Engineer: A tyrosine sits amid the target's helices, with a nonpolar patch to one side and acidic residues to the other. What are we working with?

Analyst: The target is the nucleotidyltransferase toxin AbiEii from Chryseobacterium, possibly just one domain, and the binder is a nanobody. Every structure here is a model, and every effect on binding is a computational judgment of that model, with nothing measured.

Engineer: The target sequence is MKGKFYSKQHYFEEYRIKELFAKLYLAESLLNEITLSNSDGKFTVFKENFIDEFYEAEGSNVADFTQLWSWFKPTAEWNIFTGDKGLKLGKEIFEIVDKWKQDQ

The starting nanobody, our first reference, is QVQLQESGGGLVQAGGSLRLSCAASGRTSSIHMTAWFRQTPGKEREFVAAIVYSQDILLYADSVKGRLTISRGNAKNTVSLQMNVLKPDDTAVYYCAARVMKRVTDYQYWGQGTQVTVSS

Modelled complex:
């Protein structure tokens, strides 16, 4: 095995995984706030898919963040559905997950 | 079932401090995360801060970062919100909420709220 990572802890530190999860919890909170004033079917489907993907990743020893990476690209679903309210958080999440993606 | 009770609200001058407490009772071992929300009349409820127990993660809204601190309280099954450098804009009813289901995004249990009033 290439010895870039000797443990799960080293992998988590390298890719800032705990920080990413903290920001994803904030993303969930924002989606919940938007839901209070938004009953759009496309938004609801996106939110459900986000929740499924996020908690699958959180429950995995070696998570695949590709779908989250795709959603958080500047022109992609996160910014489309959250607009200005999600812009700063979306950039912060993308910074972390893009680093992970580029090393895959 | 989980019951939540907030305490520690009151009237304080701008620049002052308050400590809110949320006491949980009932089936408290099932709680996934505890959060504070606040609401002013005519506005939507706003997320303030949360503890995610399984990951020991603390979350803060940008509007309160650096001024408010969420922590476990002294008593078992309590969560505290230390509020410093209070501004009139922090005036609101503060609610404690608990989430027991990881994949259900809504908070299932809510306290009755505690009023915080910050005078200028």
């Amino acid at each position: 095995m290439k010895g870039k990572f000797y443990s799960k802890q080293h992998y988590f530190e390298e890719y800032r995984i705990k920080e990413l999860f903290a920001k994803l919890y904030l993303a969930e909170s924002l989606l919940n706030e938007i839901t209070l004033s938004n009953s759009d079917g496309k938004f609801t489907v996106f939110k459900e898919n986000f929740i499924d993907e996020f908690y699958e990743a959180e429950g995995s020893n070696v998570a695949d963040f590709t779908q989250l990476w795709s959603w958080f690209k500047p022109t992609a679903e996160w910014n489309i559905f959250t607009g200005d309210k999600g812009l700063k958080l979306g950039k912060e999440i993308f910074e972390i997950v893009d680093k992970w993606k580029q090393d895959q | 079932q989980v019951q939540l009770q907030e305490s520690g609200g009151g009237l304080v001058q701008a620049g002052g401090s308050l400590r809110l407490s949320c006491a949980a009772s009932g089936r408290t071992s099932s709680i996934h995360m505890t959060a504070w929300f606040r609401q002013t009349p005519g506005k939507e409820r706003e997320f303030v801060a949360a503890i995610v127990y399984s990951q020991d993660i603390l979350l803060y809204a940008d509007s309160v970062k650096g001024r408010l601190t969420i922590s476990r309280g002294n008593a078992k099954n309590t969560v505290s919100l230390q509020m410093n450098v209070l501004k009139p804009d922090d005036t609101a009813v503060y609610y404690c909420a608990a989430r027991v289901m990881k994949r259900v995004t809504d908070y299932q249990y809510w306290g009755q709220g505690t009023q915080v009033t910050v005078s200028s």

Analyst: Numbering runs sequentially along each chain, without an antibody scheme. That tyrosine is the target's Tyr25, contacted by the nanobody's CDR1 and CDR2, while CDR3 faces the acidic side.

Engineer: What does the opening round, V52I, L59Y and R103L, do?

Analyst: It brings a large predicted loss, with no reliable pose. In the reference, CDR2's Val52 and Leu59 rest against the target's Tyr25, Leu59 also reaching Ala22 and Leu26. CDR3's Arg103 forms salt bridges with the target's Asp52 and Glu56. Crowding or lost charge could be responsible.

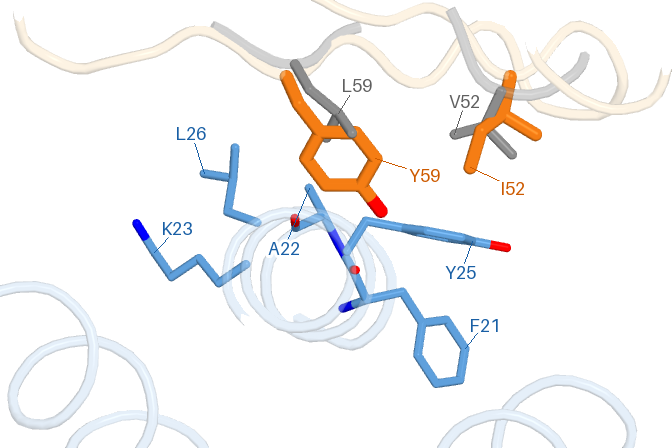
L59Y and V52I overlaid on the reference pose near target Ala22, Tyr25 and Leu26, with old side chains gray, new ones orange and target residues blue. The close-ups each come from a single predicted structure, whose polar contacts are dashed; only those that persist from model to model count as bonds in the text.

Engineer: And V52P alone?

Analyst: It is predicted to impair binding severely. The model cannot place this variant with confidence. Proline restricts the backbone and lacks an amide hydrogen, so it may distort CDR2 where valine meets the target's Tyr25.

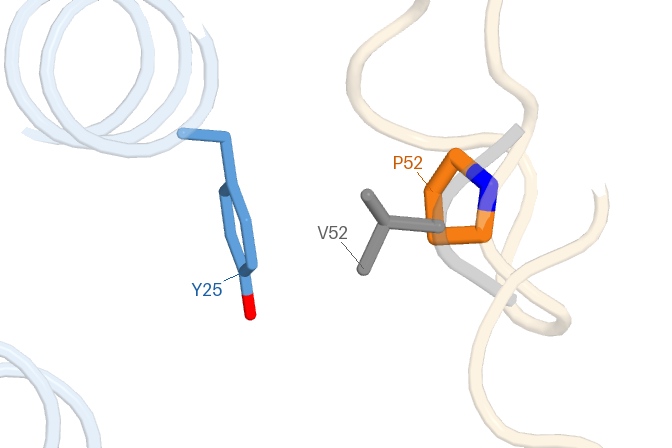
V52P overlaid on the reference pose beside target Tyr25.

Engineer: What about R103S?

Analyst: That is a predicted loss, and the pose becomes uncertain. Arginine pairs with the target's Asp52 and Glu56 while lying against Tyr55. Serine has neither the charge nor the reach, which probably explains the result.

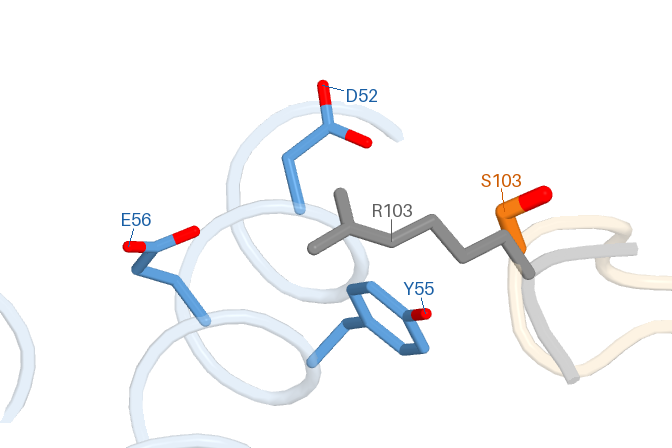
R103S with target Asp52, Tyr55 and Glu56.

Engineer: Next come R99V, K102L and R103Y, all in CDR3.

Analyst: Together they give a large predicted loss. The reference's Arg99 pairs with the target's Glu28 and Lys102 with Glu58, and both contact Tyr55. Removing their charges along with Arg103's plausibly leaves the acidic surface without partners, and no dependable pose emerges.

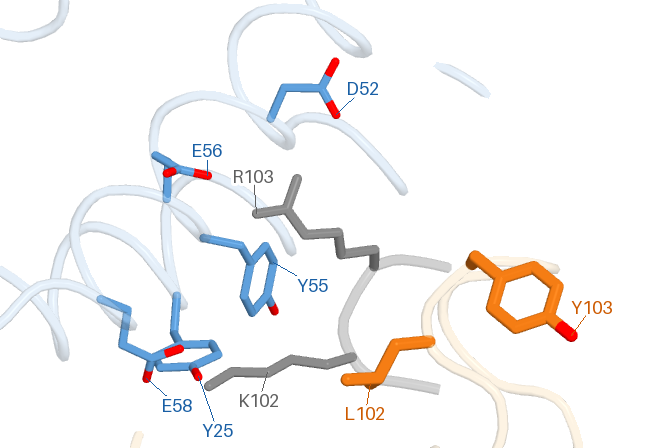
R103Y and K102L overlaid on the reference pose near target Asp52, Tyr55, Glu56 and Glu58.

Engineer: How do L59F, R103V and T105M fare?

Analyst: They are predicted to impair binding heavily, leaving the pose unresolved. CDR3's Thr105 starts out hydrogen-bonded to the target's Asn32 and nestled against Glu28 and Ile51. Methionine lacks its hydroxyl, but Arg103's charge also goes and Leu59 becomes bulkier, so the cause is unclear.

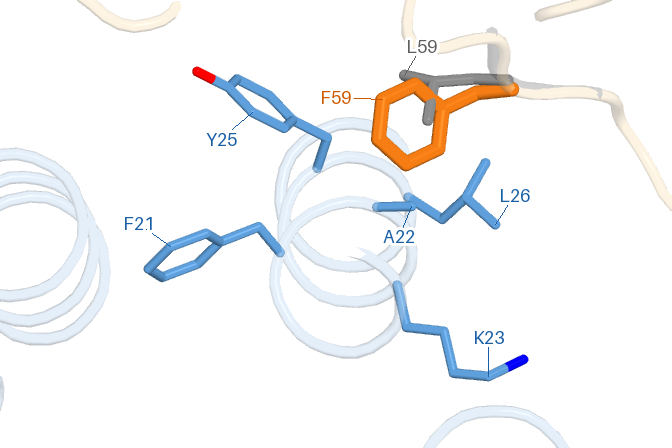
L59F overlaid on the reference pose near target Ala22, Tyr25 and Leu26.

Engineer: What happens with D106E?

Analyst: Predicted binding is essentially unchanged, so the reference stays. Neither acid at this CDR3 position keeps a steady contact with the target. The nanobody's Arg103 stops leaning on the target's Tyr55, at no evident cost.

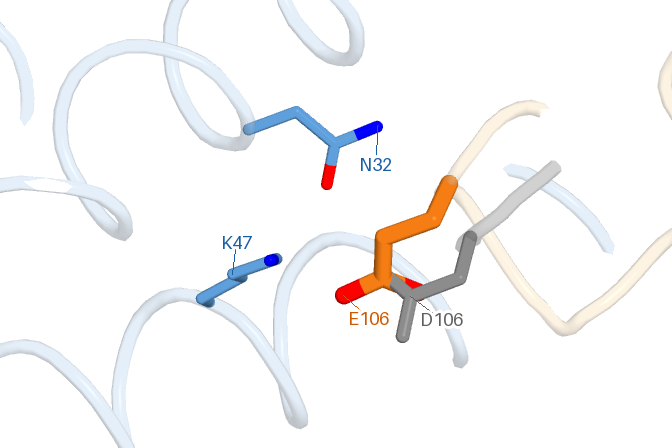
D106E with target Asn32 and Lys47.

Engineer: And M33F, in CDR1?

Analyst: The predicted loss is large. Methionine lies against the target's Tyr25, whereas the phenylalanine variant has no trustworthy pose. A flexible chain may fit a space that a rigid ring cannot.

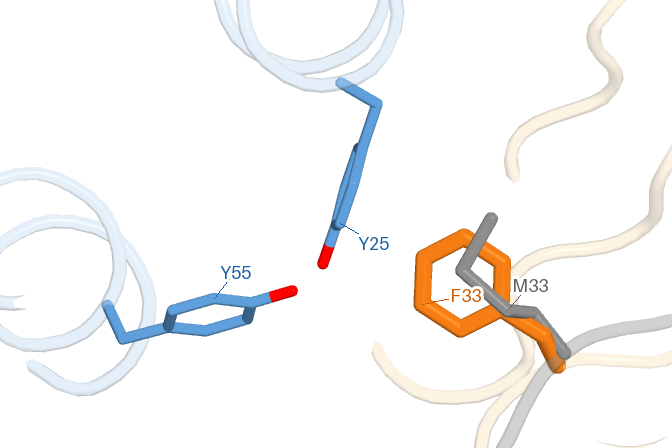
M33F with target Tyr25 and Tyr55.

Engineer: This round combines L59Q, R103V and T105F.

Analyst: It is predicted to impair binding greatly, and placement is uncertain. Glutamine would bring a polar group to the target's Ala22, Tyr25 and Leu26, valine cannot form salt bridges, and phenylalanine may crowd the space by Asn32. Any could contribute.

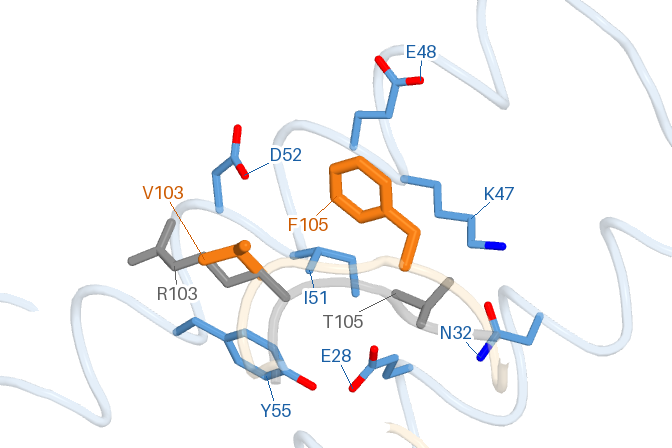
T105F and R103V near target Asn32, Ile51, Asp52 and Tyr55.

Engineer: What of Q55E, I57H and T105N?

Analyst: A large predicted loss follows, without a convincing pose. In CDR2, Gln55 has a backbone hydrogen bond with the target's Lys18, and Ile57 covers Ala22. Histidine may suit that nonpolar spot poorly, though the added charge or the loss of threonine could matter as much.

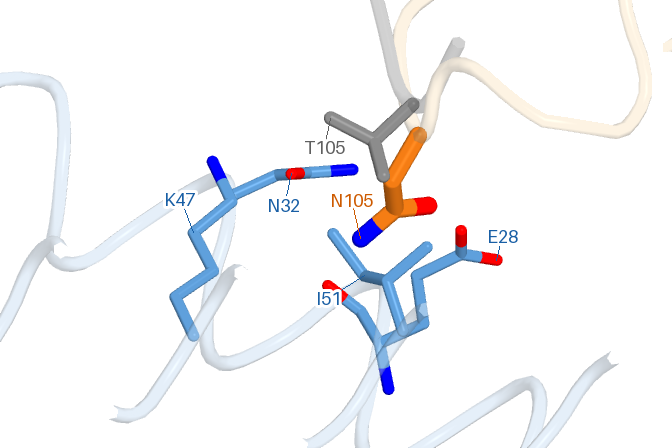
T105N overlaid on the reference pose near target Glu28, Asn32 and Ile51.

Engineer: How about M33V, Q55N and R99Y?

Analyst: These are predicted to impair binding sharply, with no credible pose. Valine may fall short of the target's Tyr25, and tyrosine cannot reproduce Arg99's salt bridge to Glu28. The shortening of the nanobody's Gln55 cannot be judged separately.

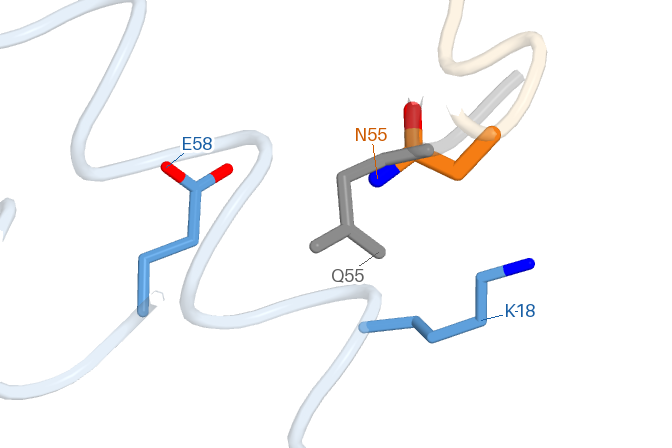
Q55N overlaid on the reference pose near target Lys18 and Glu58.

Engineer: Then V52T, I57L and R103W?

Analyst: They amount to a large predicted loss, and the model is unsure of the pose. Threonine puts a hydroxyl by the target's Tyr25, and leucine changes the shape facing Ala22. Tryptophan might stack on the target's Tyr55 but offers its acids no charge.

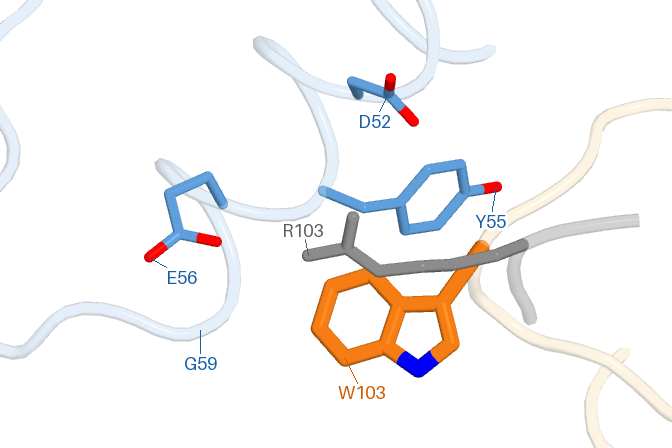
R103W overlaid on the reference pose near target Asp52, Tyr55 and Glu56.

Engineer: What does H32F do in CDR1?

Analyst: It is predicted to improve binding and becomes the reference. Both rings only graze the target's Tyr25 and Tyr55, so direct contacts do not explain the gain. Phenylalanine may suit those aromatic surroundings or settle the loop. Elsewhere, the nanobody's Thr105 gains packing against Asn32, while Arg103 keeps its salt bridge to Asp52 but loses Glu56.

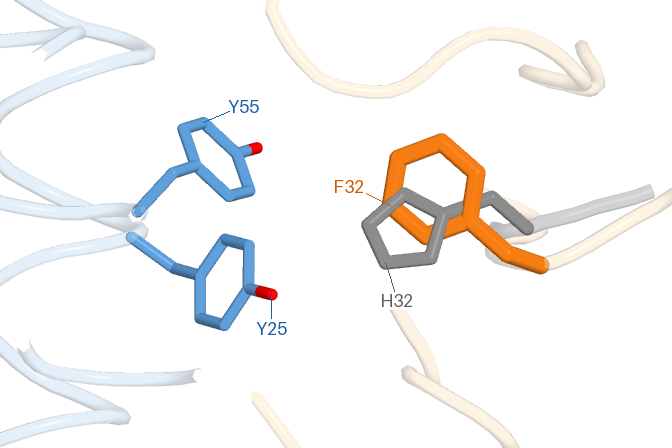
H32F with target Tyr25 and Tyr55.

Engineer: On that reference, what about I57F, R103L and T105E?

Analyst: The set is predicted to impair binding markedly, with no clear pose. Ile57 now sits against the target's Phe21 and Ala22, where a ring may be too big. Leucine forfeits the salt bridge to Asp52, and glutamate brings negative charge toward an already acidic face.

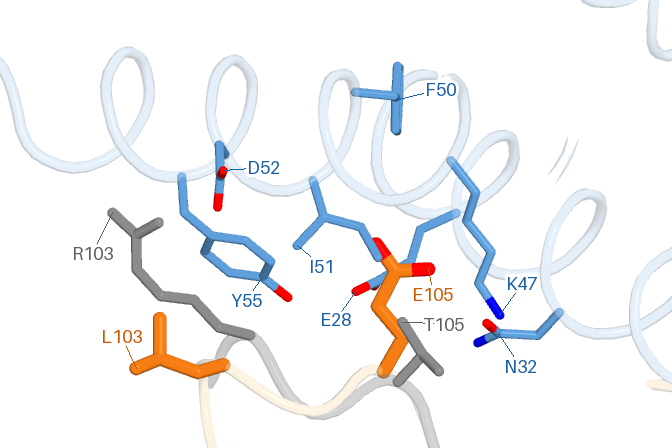
R103L and T105E overlaid on the reference pose near target Glu28, Asn32, Ile51 and Asp52.

Engineer: And M33L, R103W and T105V?

Analyst: Here the predicted loss is large and the pose unreliable. Leucine adds a branch beside the target's Tyr25, and valine drops the hydroxyl available to Asn32. Those edits look mild, but they accompany the removal of Arg103, so neither is tested cleanly.

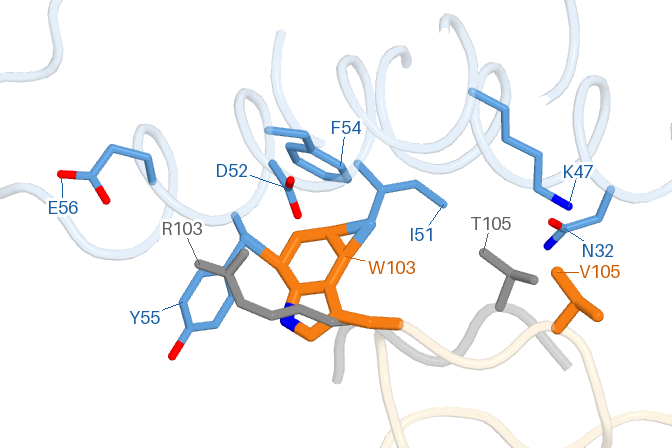
T105V and R103W near target Asn32, Ile51, Asp52 and Tyr55.

Engineer: What comes of D56Y, K102H and R103D?

Analyst: A steep predicted loss, with no dependable placement. CDR2's Asp56 only brushes the target's Lys18, so tyrosine's effect is hard to infer. Mostly neutral histidine is a poor partner for the target's Glu58, and the new aspartate would probably repel Asp52.

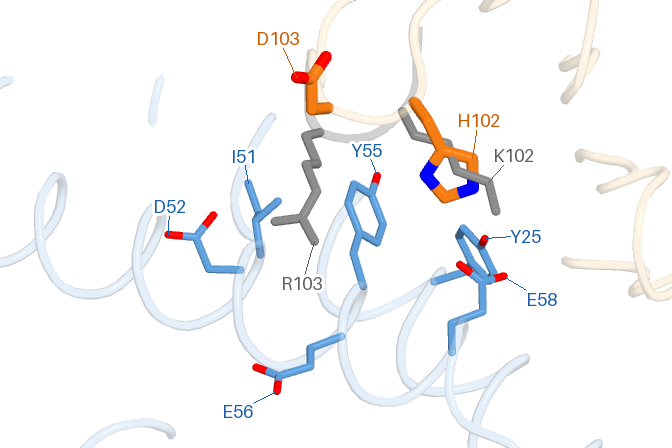
K102H and R103D near target Asp52, Tyr55, Glu56 and Glu58.

Engineer: How do Q55L, M101Q and D106E turn out?

Analyst: They give a predicted gain, and all are carried into the new reference. Leu55 keeps the backbone hydrogen bond to the target's Lys18 and adds nonpolar contact with Phe21. CDR3's Gln101 and Glu106, like their predecessors, make no steady target contact. Leucine is thus a plausible contributor, though it is not tested alone.

Other contacts shift too. The nanobody's Arg103 regains Glu56, and in its framework Glu44 meets Leu36, Phe47 leaves Leu26, and Lys65 no longer sits close to the target's like-charged Lys23.

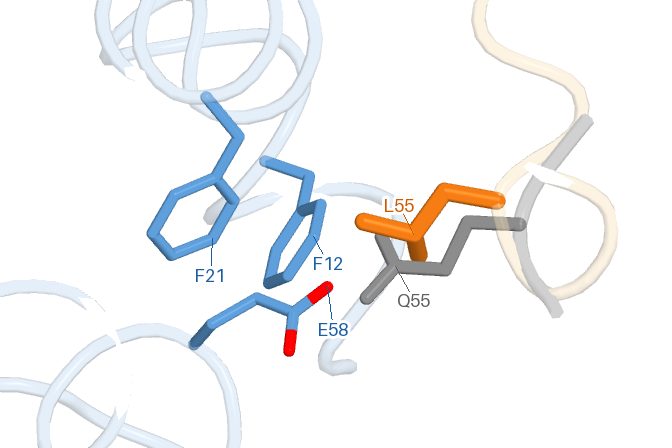
Q55L with target Phe12, Phe21 and Glu58.

Engineer: What about I57S, R99N and T105N?

Analyst: They are predicted to impair binding substantially, and the pose is in doubt. Ile57 now spans the target's Lys18, Phe21, Ala22 and Tyr25, a surface serine could hardly cover. The asparagines remove the charge facing Glu28 and replace the threonine resting on Ile51.

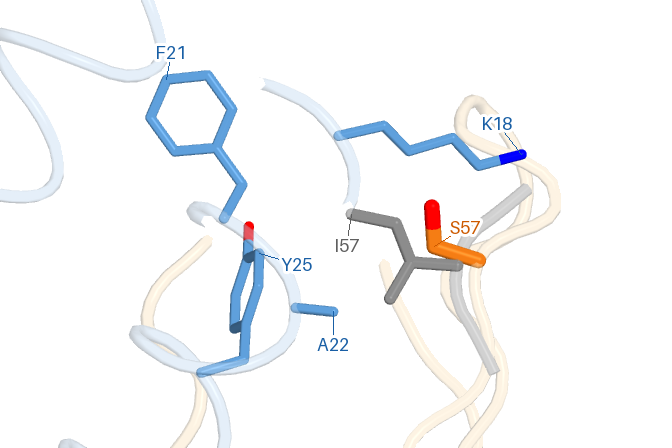
I57S overlaid on the reference pose near target Lys18, Phe21, Ala22 and Tyr25.

Engineer: And F32W, L55A and R99K?

Analyst: The result is a large predicted loss. Tryptophan does pack against the target's Tyr25 and Tyr55. However, alanine loses Phe21 and the hydrogen bond to Lys18, and the nanobody's Ile57 also slips off Phe21. Lysine preserves the Glu28 salt bridge but not the hydrogen bond to Tyr55. Those losses may outweigh the new packing, or tryptophan may itself be disruptive.

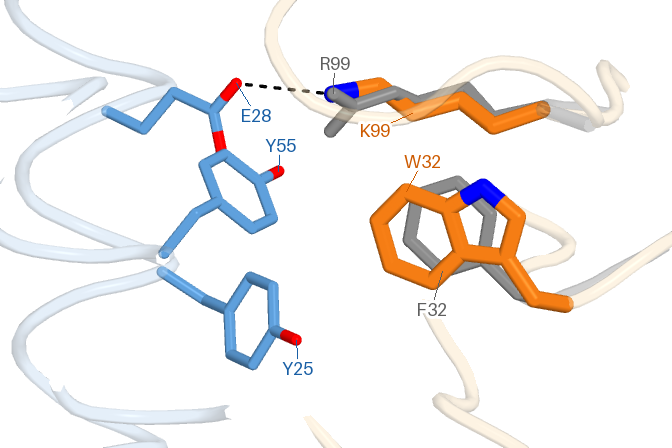
R99K and F32W with target Tyr25, Glu28 and Tyr55.

Engineer: Which design is best overall?

Analyst: The one carrying H32F, Q55L, M101Q and D106E. It shows a large predicted gain over the start, with a moderately confident interface. Its sequence is QVQLQESGGGLVQAGGSLRLSCAASGRTSSIFMTAWFRQTPGKEREFVAAIVYSLDILLYADSVKGRLTISRGNAKNTVSLQMNVLKPDDTAVYYCAARVQKRVTEYQYWGQGTQVTVSS

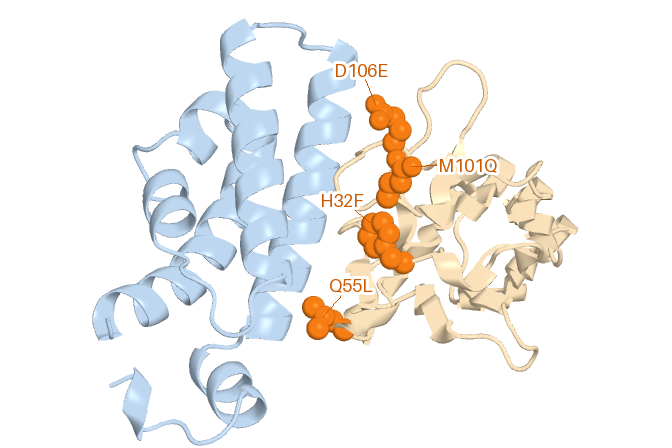
The final complex, with the target pale blue, the nanobody pale orange and the changed side chains as orange spheres.

Engineer: So what does this target want from a binder?

Analyst: The predictions favor fitted nonpolar side chains beside a cluster of positive charges. The nanobody's Met33, Val52, Ile57 and Leu59 surround the target's Tyr25, and Leu55 extends that cover to Phe21. Phenylalanine is preferred over histidine at nanobody position 32. On the acidic side, Arg99 pairs with the target's Glu28, Lys102 with Glu58, and Arg103 with Asp52 and Glu56, all also contacting Tyr55. The nanobody's small Thr105 rests on Ile51.

The single edits argue against proline at nanobody position 52, phenylalanine at 33 and serine at 103. More tentatively, since the evidence comes from combined edits, the predictions favor avoiding polar or bulky replacements over the nonpolar patch and any loss or reversal of CDR3's positive charges.